The starting design was a nanobody (VHH) against a DUF2188 domain-containing protein from an unclassified Dyella, and it had no well-defined position on that target. All structures and binding effects here are computed estimates that have not been tested by experiment.

Target sequence, possibly one domain of the protein: MLIIDIPFAPDRGAHWTIAIGRERRRSFASRQDAIQFAADEAERIQRIENRSVVINIEGADGLWRPFRTSLESIT

Starting nanobody, numbered sequentially along the chain: QVQLQESGGGLVQPGGSLRLSCAASGSISSLAEIGWYRQVPGKERELVATIFSNGFTNFADSARGRFTISRGNAKNTVYLQMNNLKPEDTAVYYCWSVTDGESYRPTWGQGTQVTVSS

Folding the sequences together gives this model.
């Protein structure tokens, strides 16, 4: 199972750095771009590599929650 | 800074439905996320549902399957449709939002009371 973590606040360079498993990092100038990439990457990995992927998103309350998509959420 | 105005709270019986509205003022084009948190007295605010500018949604487990979140055609409004309400859904519901980019500080509405009681 692969885990993608999306923080709430940007790093000191005003970028959102997401972790994709233990080995990959990607940085984005906007949180929305990071979220979109994570969703696309999770779908690709699930479809192409047959691996389970969990996206964890840190909320404004500081709590990390699984981000669950529906057909409406993806559009 | 955007301002948020909630409406639609009230008293409803268990199993009933309510639709909450949140009207945003100011520059909504800069919002990265908008949605709803709730607070029971004596407890911390907890996520209910949010919608991102790209249309993705995030729900607390307690809300999944019973609540839906949507943006209105009026462009600056977000709705929370709450179905099959239960007494444990009783809380003050707050609209909240955050802007994208360097400004990521949350903005909170004033809250609207939802009471589910027979």
């Amino acid at each position: 199972m692969l885990i993608i973590d999306i923080p709430f606040a940007p790093d000191r360079g005003a970028h959102w750095t997401i972790a994709i498993g233990r080995e990959r990092r990607r940085s984005f100038a906007s949180r929305q771009d990071a979220i979109q990439f994570a969703a696309d990457e999770a779908e690709r990995i699930q479809r192409i590599e047959n691996r389970s992927v969990v996206i964890n998103i840190e909320g404004a309350d500081g709590l990390w929650r699984p981000f669950r998509t529906s057909l409406e959420s993806i559009t | 800074q955007v301002q948020l105005q909630e409406s639609g709270g009230g008293l409803v019986q268990p199993g009933g439905s309510l639709r909450l509205s949140c009207a945003a003022s100011g520059s909504i084009s800069s919002l990265a996320e908008i949605g709803w948190y709730r607070q029971v007295p004596g407890k911390e605010r907890e996520l209910v549902a949010t919608i991102f500018s790209n249309g993705f949604t995030n729900f607390a487990d307690s809300a999944r399957g019973r609540f839906t979140i949507s943006r209105g055609n009026a462009k600056n409004t977000v709705y929370l449709q709450m179905n099959n309400l239960k007494p444990e859904d009783t809380a003050v519901y707050y609209c909240w939002s955050v802007t994208d980019g360097e400004s990521y500080r949350p903005t909170w509405g004033q809250g609207t009371q939802v009471t589910v009681s027979s």

Each trial was compared with the reference, the best design up to that point, which at first was the starting nanobody.

Trial 1 made N54D in CDR2: a worse binder, by prediction. Aspartate kept the shape of the binder's Asn54 while adding a negative charge. Neither version had a reliable pose, so no particular contact could be blamed.

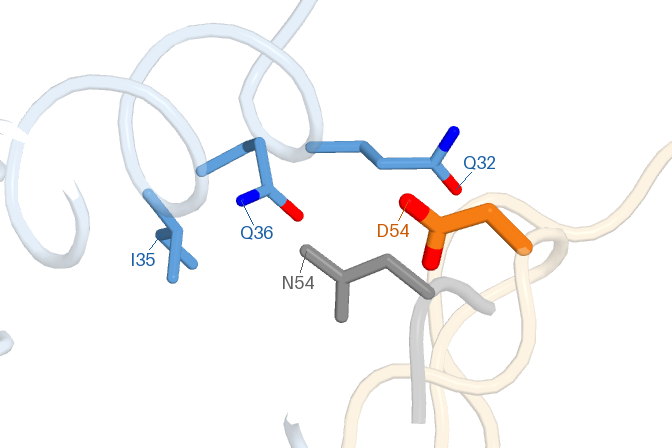
N54D near target Gln32, Ile35 and Gln36, with the old side chain in gray, the new one in orange and target residues in blue. Throughout, dashed lines are the polar contacts of just the one model drawn; some don't hold up in repeat predictions, and the text doesn't count them.

In trial 2, T57Y/D100L/P106L yielded a looser predicted binder. It put an aromatic ring in CDR2 and traded a charge and a rigid proline in CDR3 for leucines. The added hydrophobic surface did not settle the nanobody on the target.

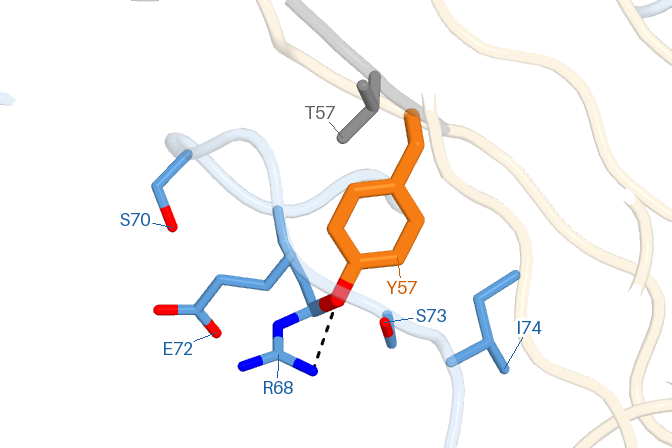
T57Y with target Arg68, Ser70, Glu72, Ser73 and Ile74.

Under F56S, in trial 3, modeled affinity went down. A large hydrophobic side chain in CDR2 became small and polar, but the placement was too uncertain to show what the ring had been doing.

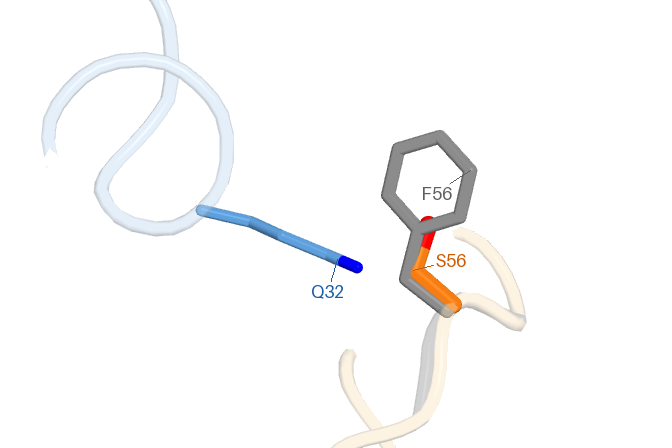
F56S near target Gln32, with the old binder laid onto the new pose.

Against the reference, trial 4's Y104L likely lost on binding. Leucine kept this CDR3 position hydrophobic while giving up the ring and hydroxyl. The binding mode remained unresolved.

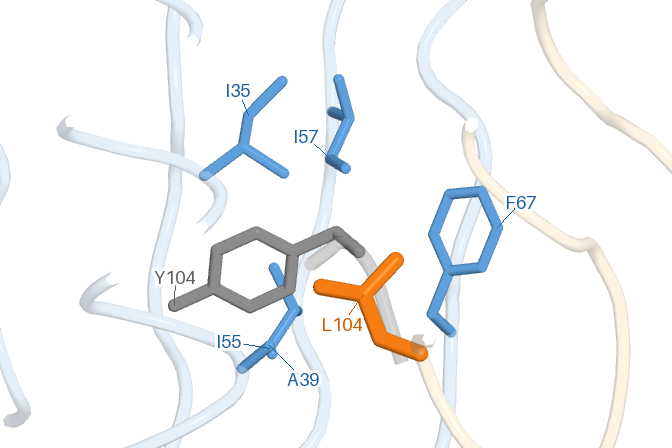
Y104L with target Ile35, Ala39, Ile55, Ile57 and Phe67, the old binder overlaid on the new pose.

The binder with S53K/V98R/T99S, trial 5, underperformed the reference in the prediction. It gained positive charges in CDR2 and CDR3 and lost a methyl group at position 99. No dependable pose emerged, and the mutations' effects could not be separated.

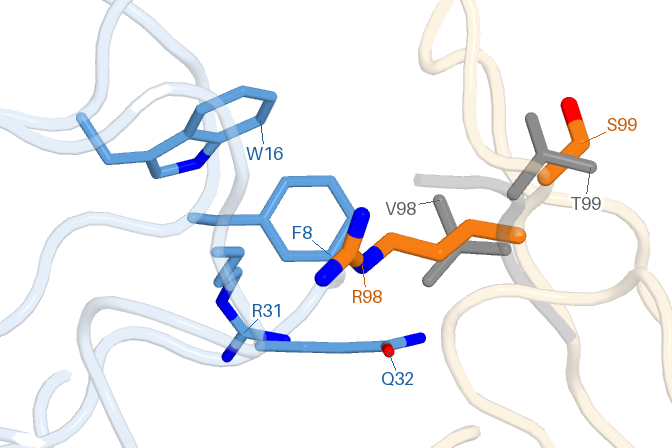
V98R/T99S with target Phe8, Trp16, Arg31 and Gln32.

The T57V mutation of trial 6 left predicted affinity about where it was. Valine has threonine's branched shape with a methyl in place of the hydroxyl, which suggested that the hydroxyl mattered little in this still unplaced binder. The reference was kept.

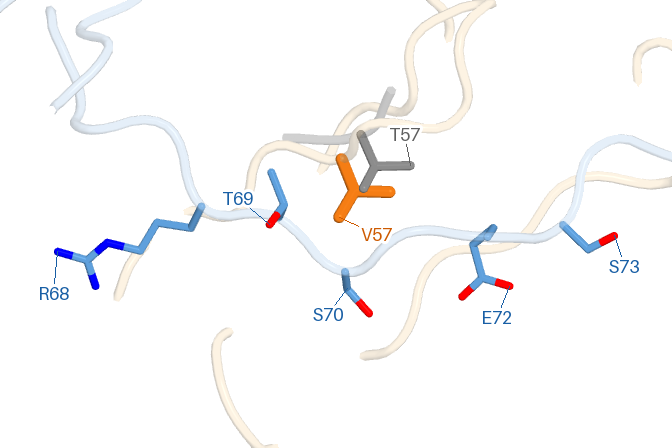
T57V with target Arg68, Thr69, Ser70, Glu72 and Ser73.

Trial 7 combined F52H/N58T/D100Y: a worse binder in the model. In CDR2, position 52 became more polar and position 58 became branched, while CDR3 exchanged an acid for an aromatic ring. There was no trustworthy interface from which to read a cause.

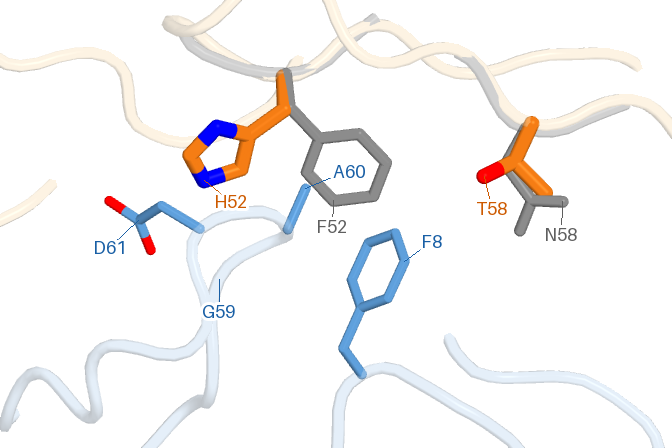
F52H/N58T with target Phe8, Gly59, Ala60 and Asp61, the old binder overlaid on the new pose.

E33W, applied in trial 8, gave a binder expected to hold the target more loosely. Replacing a CDR1 glutamate with tryptophan offered a broad surface for burial, yet the nanobody found no definite site.

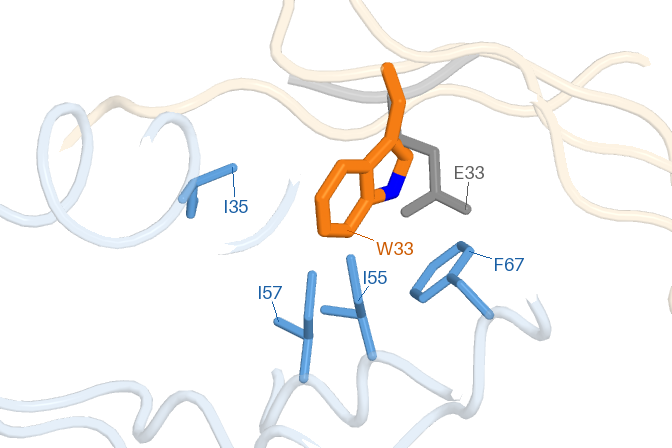
E33W with target Ile35, Ile55, Ile57 and Phe67, the old binder overlaid on the new pose.

Under Y104K, in trial 9, computed affinity fell. A flexible, charged side chain had now lost to the binder's Tyr104, as leucine had. This hinted that the aromatic ring was useful, although no reliable contact confirmed it.

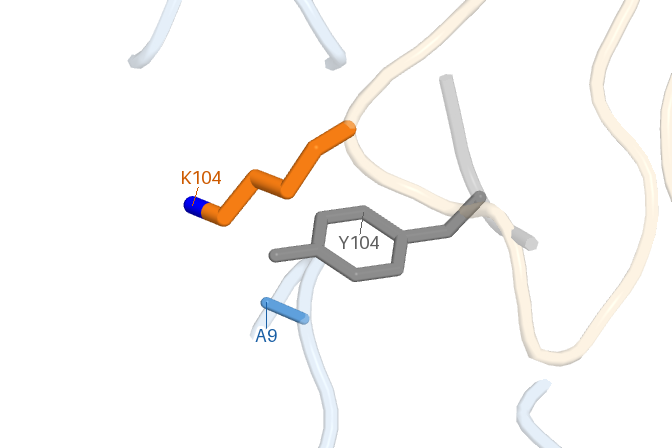
Y104K near target Ala9, with the old binder laid onto the new pose.

In trial 10, V98R/G101S/Y104P likely lost to the reference on binding. It added a charge to CDR3 and probably restricted the loop's backbone by removing a glycine and introducing a proline. The pose stayed uncertain and the loss unexplained.

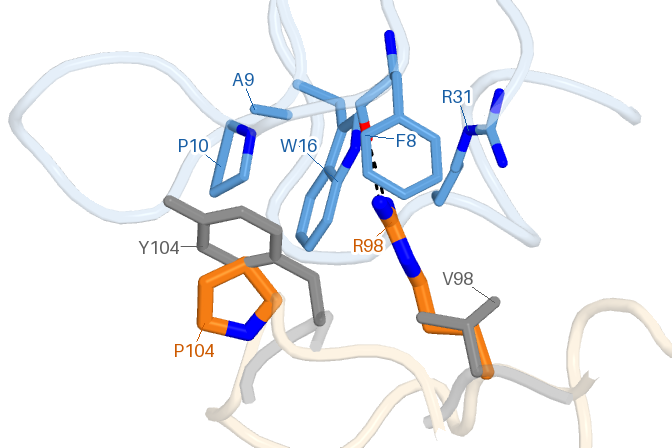
V98R/Y104P with target Phe8, Ala9, Pro10, Trp16 and Arg31.

The binder with F52W, trial 11, was predicted to underperform the reference. A larger ring in place of the binder's Phe52 did not anchor CDR2, and the starting design remained the reference.

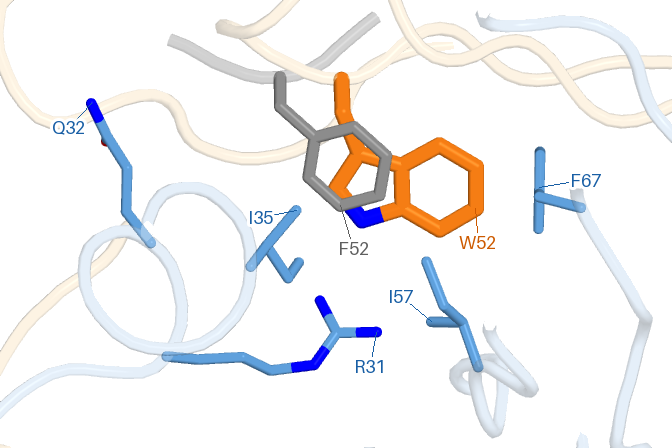
F52W with target Arg31, Gln32, Ile35, Ile57 and Phe67.

The N54S/F56L/N58Y mutations of trial 12 boosted predicted affinity greatly, and this design became the reference. Where there had been no dependable contacts, CDR2 now lay across a helix and neighboring strands of the target. The binder's Ser54 rested against Gln36 on the helix. Its Leu56 nestled among target Ala39, Ile55, Phe67 and Thr69, and its Tyr58 lay along the strand formed by Arg65, Pro66 and Phe67.

The chemistry looked well matched. Leucine could fit a mostly hydrophobic patch between helix and strands, while a flat tyrosine could cover proline, phenylalanine and the aliphatic part of arginine. Because the mutations arrived together, none could be given the credit alone.

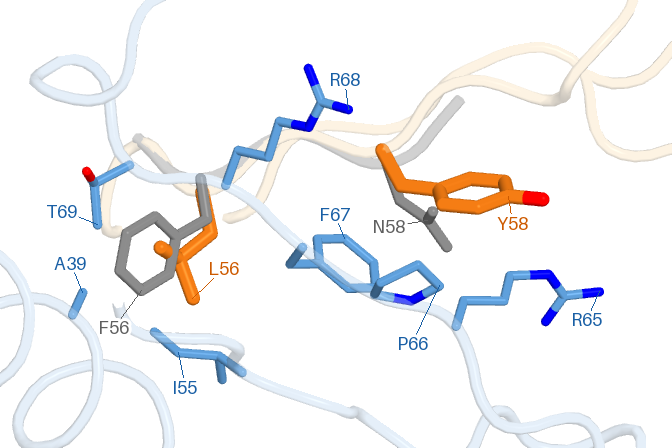
F56L/N58Y with target Ala39, Ile55 and Arg65 through Thr69, the old binder overlaid on the new pose.

Trial 13 made A32L in CDR1: a better binder, by prediction. The binder's Ala32 had only grazed Gln32 on the target helix, whereas Leu32 reached far enough to pack against it. Glutamine has a nonpolar stem beneath its polar tip, so the longer side chain plausibly buried more surface. The mutation was carried forward.

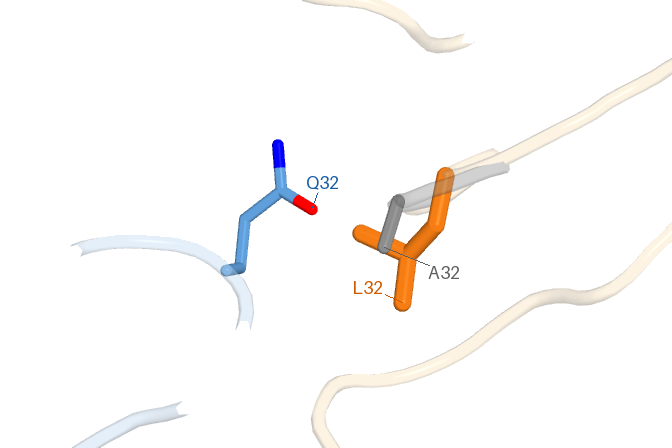
A32L beside target Gln32.

In trial 14, Y58S yielded a looser binder in the model. The binder's Tyr58 had covered target Arg65, Pro66 and Phe67. Serine still touched Phe67 and formed a hydrogen bond to the backbone of Pro66, but no longer packed against Arg65 or Pro66. The new bond apparently did not repay the loss of the ring's broad contact, and Tyr58 stayed.

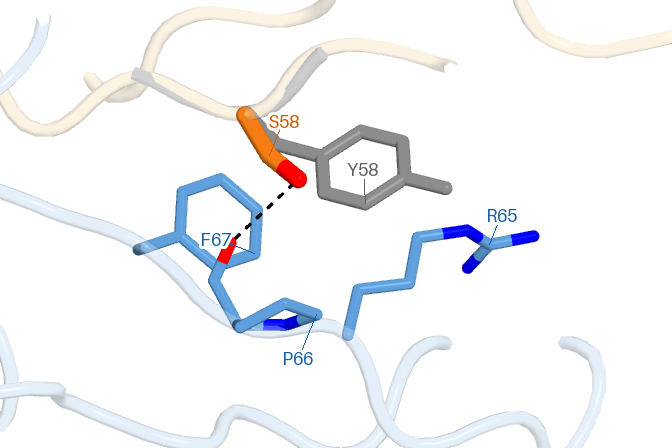
Y58S with target Arg65, Pro66 and Phe67.

Under T50S, in trial 15, predicted affinity went up, and the design became the reference. The binder's Thr50 in CDR2 had packed against target Phe67, while the smaller serine only brushed it. Reduced contact does not by itself explain a gain. One possibility is that removing the methyl group let neighboring binder residues settle better around Phe67.

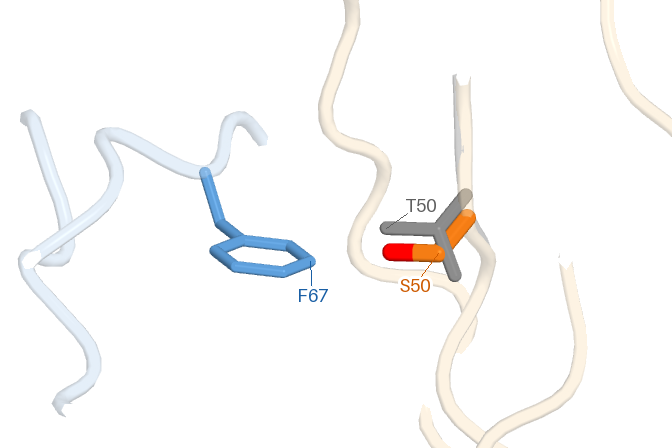
T50S beside target Phe67.

Against the reference, trial 16's S54G/L56I/Y58H likely lost on binding by a wide margin. The binder's Ser54 had met the target helix, Leu56 the hydrophobic patch and Tyr58 the strand, but after the change there was no reliable pose at all. Glycine removed a side chain, isoleucine moved the branch point toward the backbone, and histidine offered a smaller, more polar ring. Any of these could have spoiled the fit, so the reference was kept.

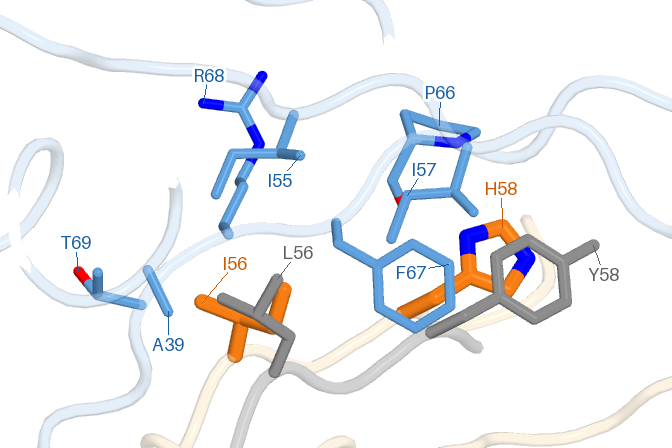
L56I/Y58H with target Ala39, Ile55, Ile57 and Pro66 through Thr69.

The binder with Y58I, trial 17, fell far short of the reference in predicted binding. Of the tyrosine's partners on the target, isoleucine kept only Phe67, and the nanobody took a different pose. Together with the serine result, this suggested that position 58 needed the reach and flat face of tyrosine, and that hydrophobicity alone was not enough. The mutation was dropped.

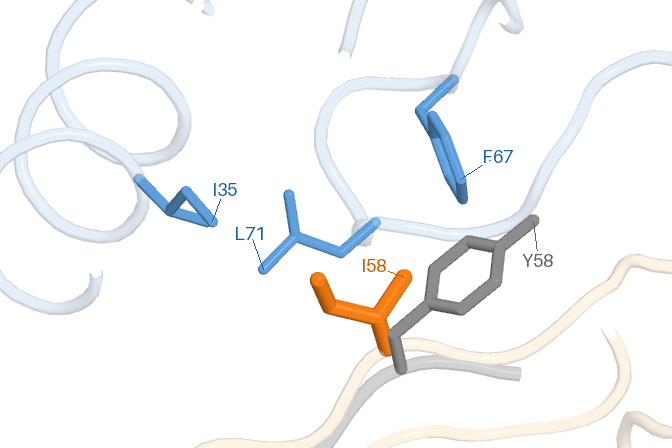
Y58I with target Ile35, Phe67 and Leu71, the old binder overlaid on the new pose.

The F52Y/L56F/T57L mutations of trial 18 severely compromised predicted affinity. In the reference, the binder's Phe52 packed against target Ile35, Ile57 and Phe67, Leu56 occupied the adjoining patch, and Thr57 made a backbone-to-backbone hydrogen bond with target Arg68. The variant had no well-defined pose. A hydroxyl in hydrophobic surroundings or extra bulk at 56 or 57 could have been responsible, but the trial did not distinguish them.

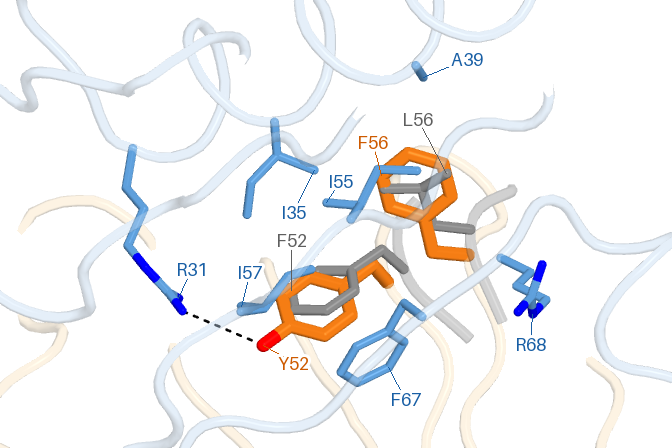
F52Y/L56F with target Arg31, Ile35, Ala39, Ile55, Ile57, Phe67 and Arg68.

The best design was the one from trial 15, carrying A32L/T50S/N54S/F56L/N58Y. It had a confidently modeled interface and was predicted to bind far better than the start.

Final sequence: QVQLQESGGGLVQPGGSLRLSCAASGSISSLLEIGWYRQVPGKERELVASIFSSGLTYFADSARGRFTISRGNAKNTVYLQMNNLKPEDTAVYYCWSVTDGESYRPTWGQGTQVTVSS

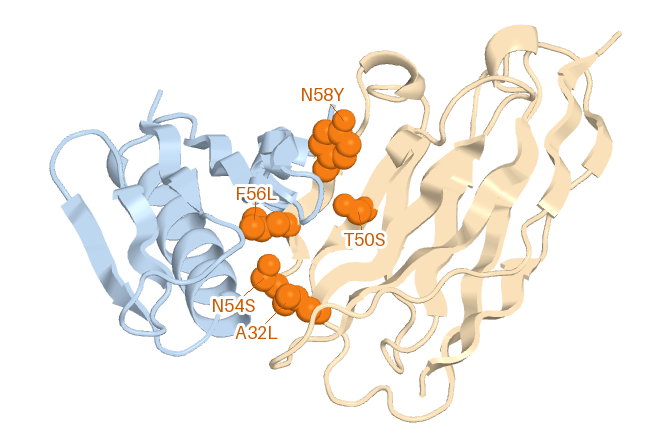
The final complex, with the target in pale blue, the binder in pale orange and the side chains that differ from the start as orange spheres.

On this target, the predictions favored a binder whose CDR2 covered the hydrophobic surface around Phe67, between the helix and the strands. The core of that interface was the binder's Phe52 against Ile35, Ile57 and Phe67, a leucine at 56 near Ala39 and Ile55, and a tyrosine at 58 along Arg65 to Phe67. Support for Tyr58 came from single mutations, while Leu56 and the small Ser54 beside target Gln36 were favored only in combination. Position 57 bonded to target Arg68 through its backbone, position 50 did better with serine than threonine, and position 32 did better with a leucine reaching target Gln32. Around this core, the binder's framework Leu47 met target Arg65, its Asp100 met Gln32, and its Tyr104 packed against Phe8 and Ala60.

The predictions argued against serine or isoleucine at 58 and against the combined changes S54G/L56I/Y58H and F52Y/L56F/T57L. They also disfavored replacing Phe52 or Tyr104 on their own, though that evidence came from designs without a settled pose. Added bulk or charge did not help the unplaced binder, and the modeled gains came with side chains sized to fit the surface around Phe67 and the adjacent helix.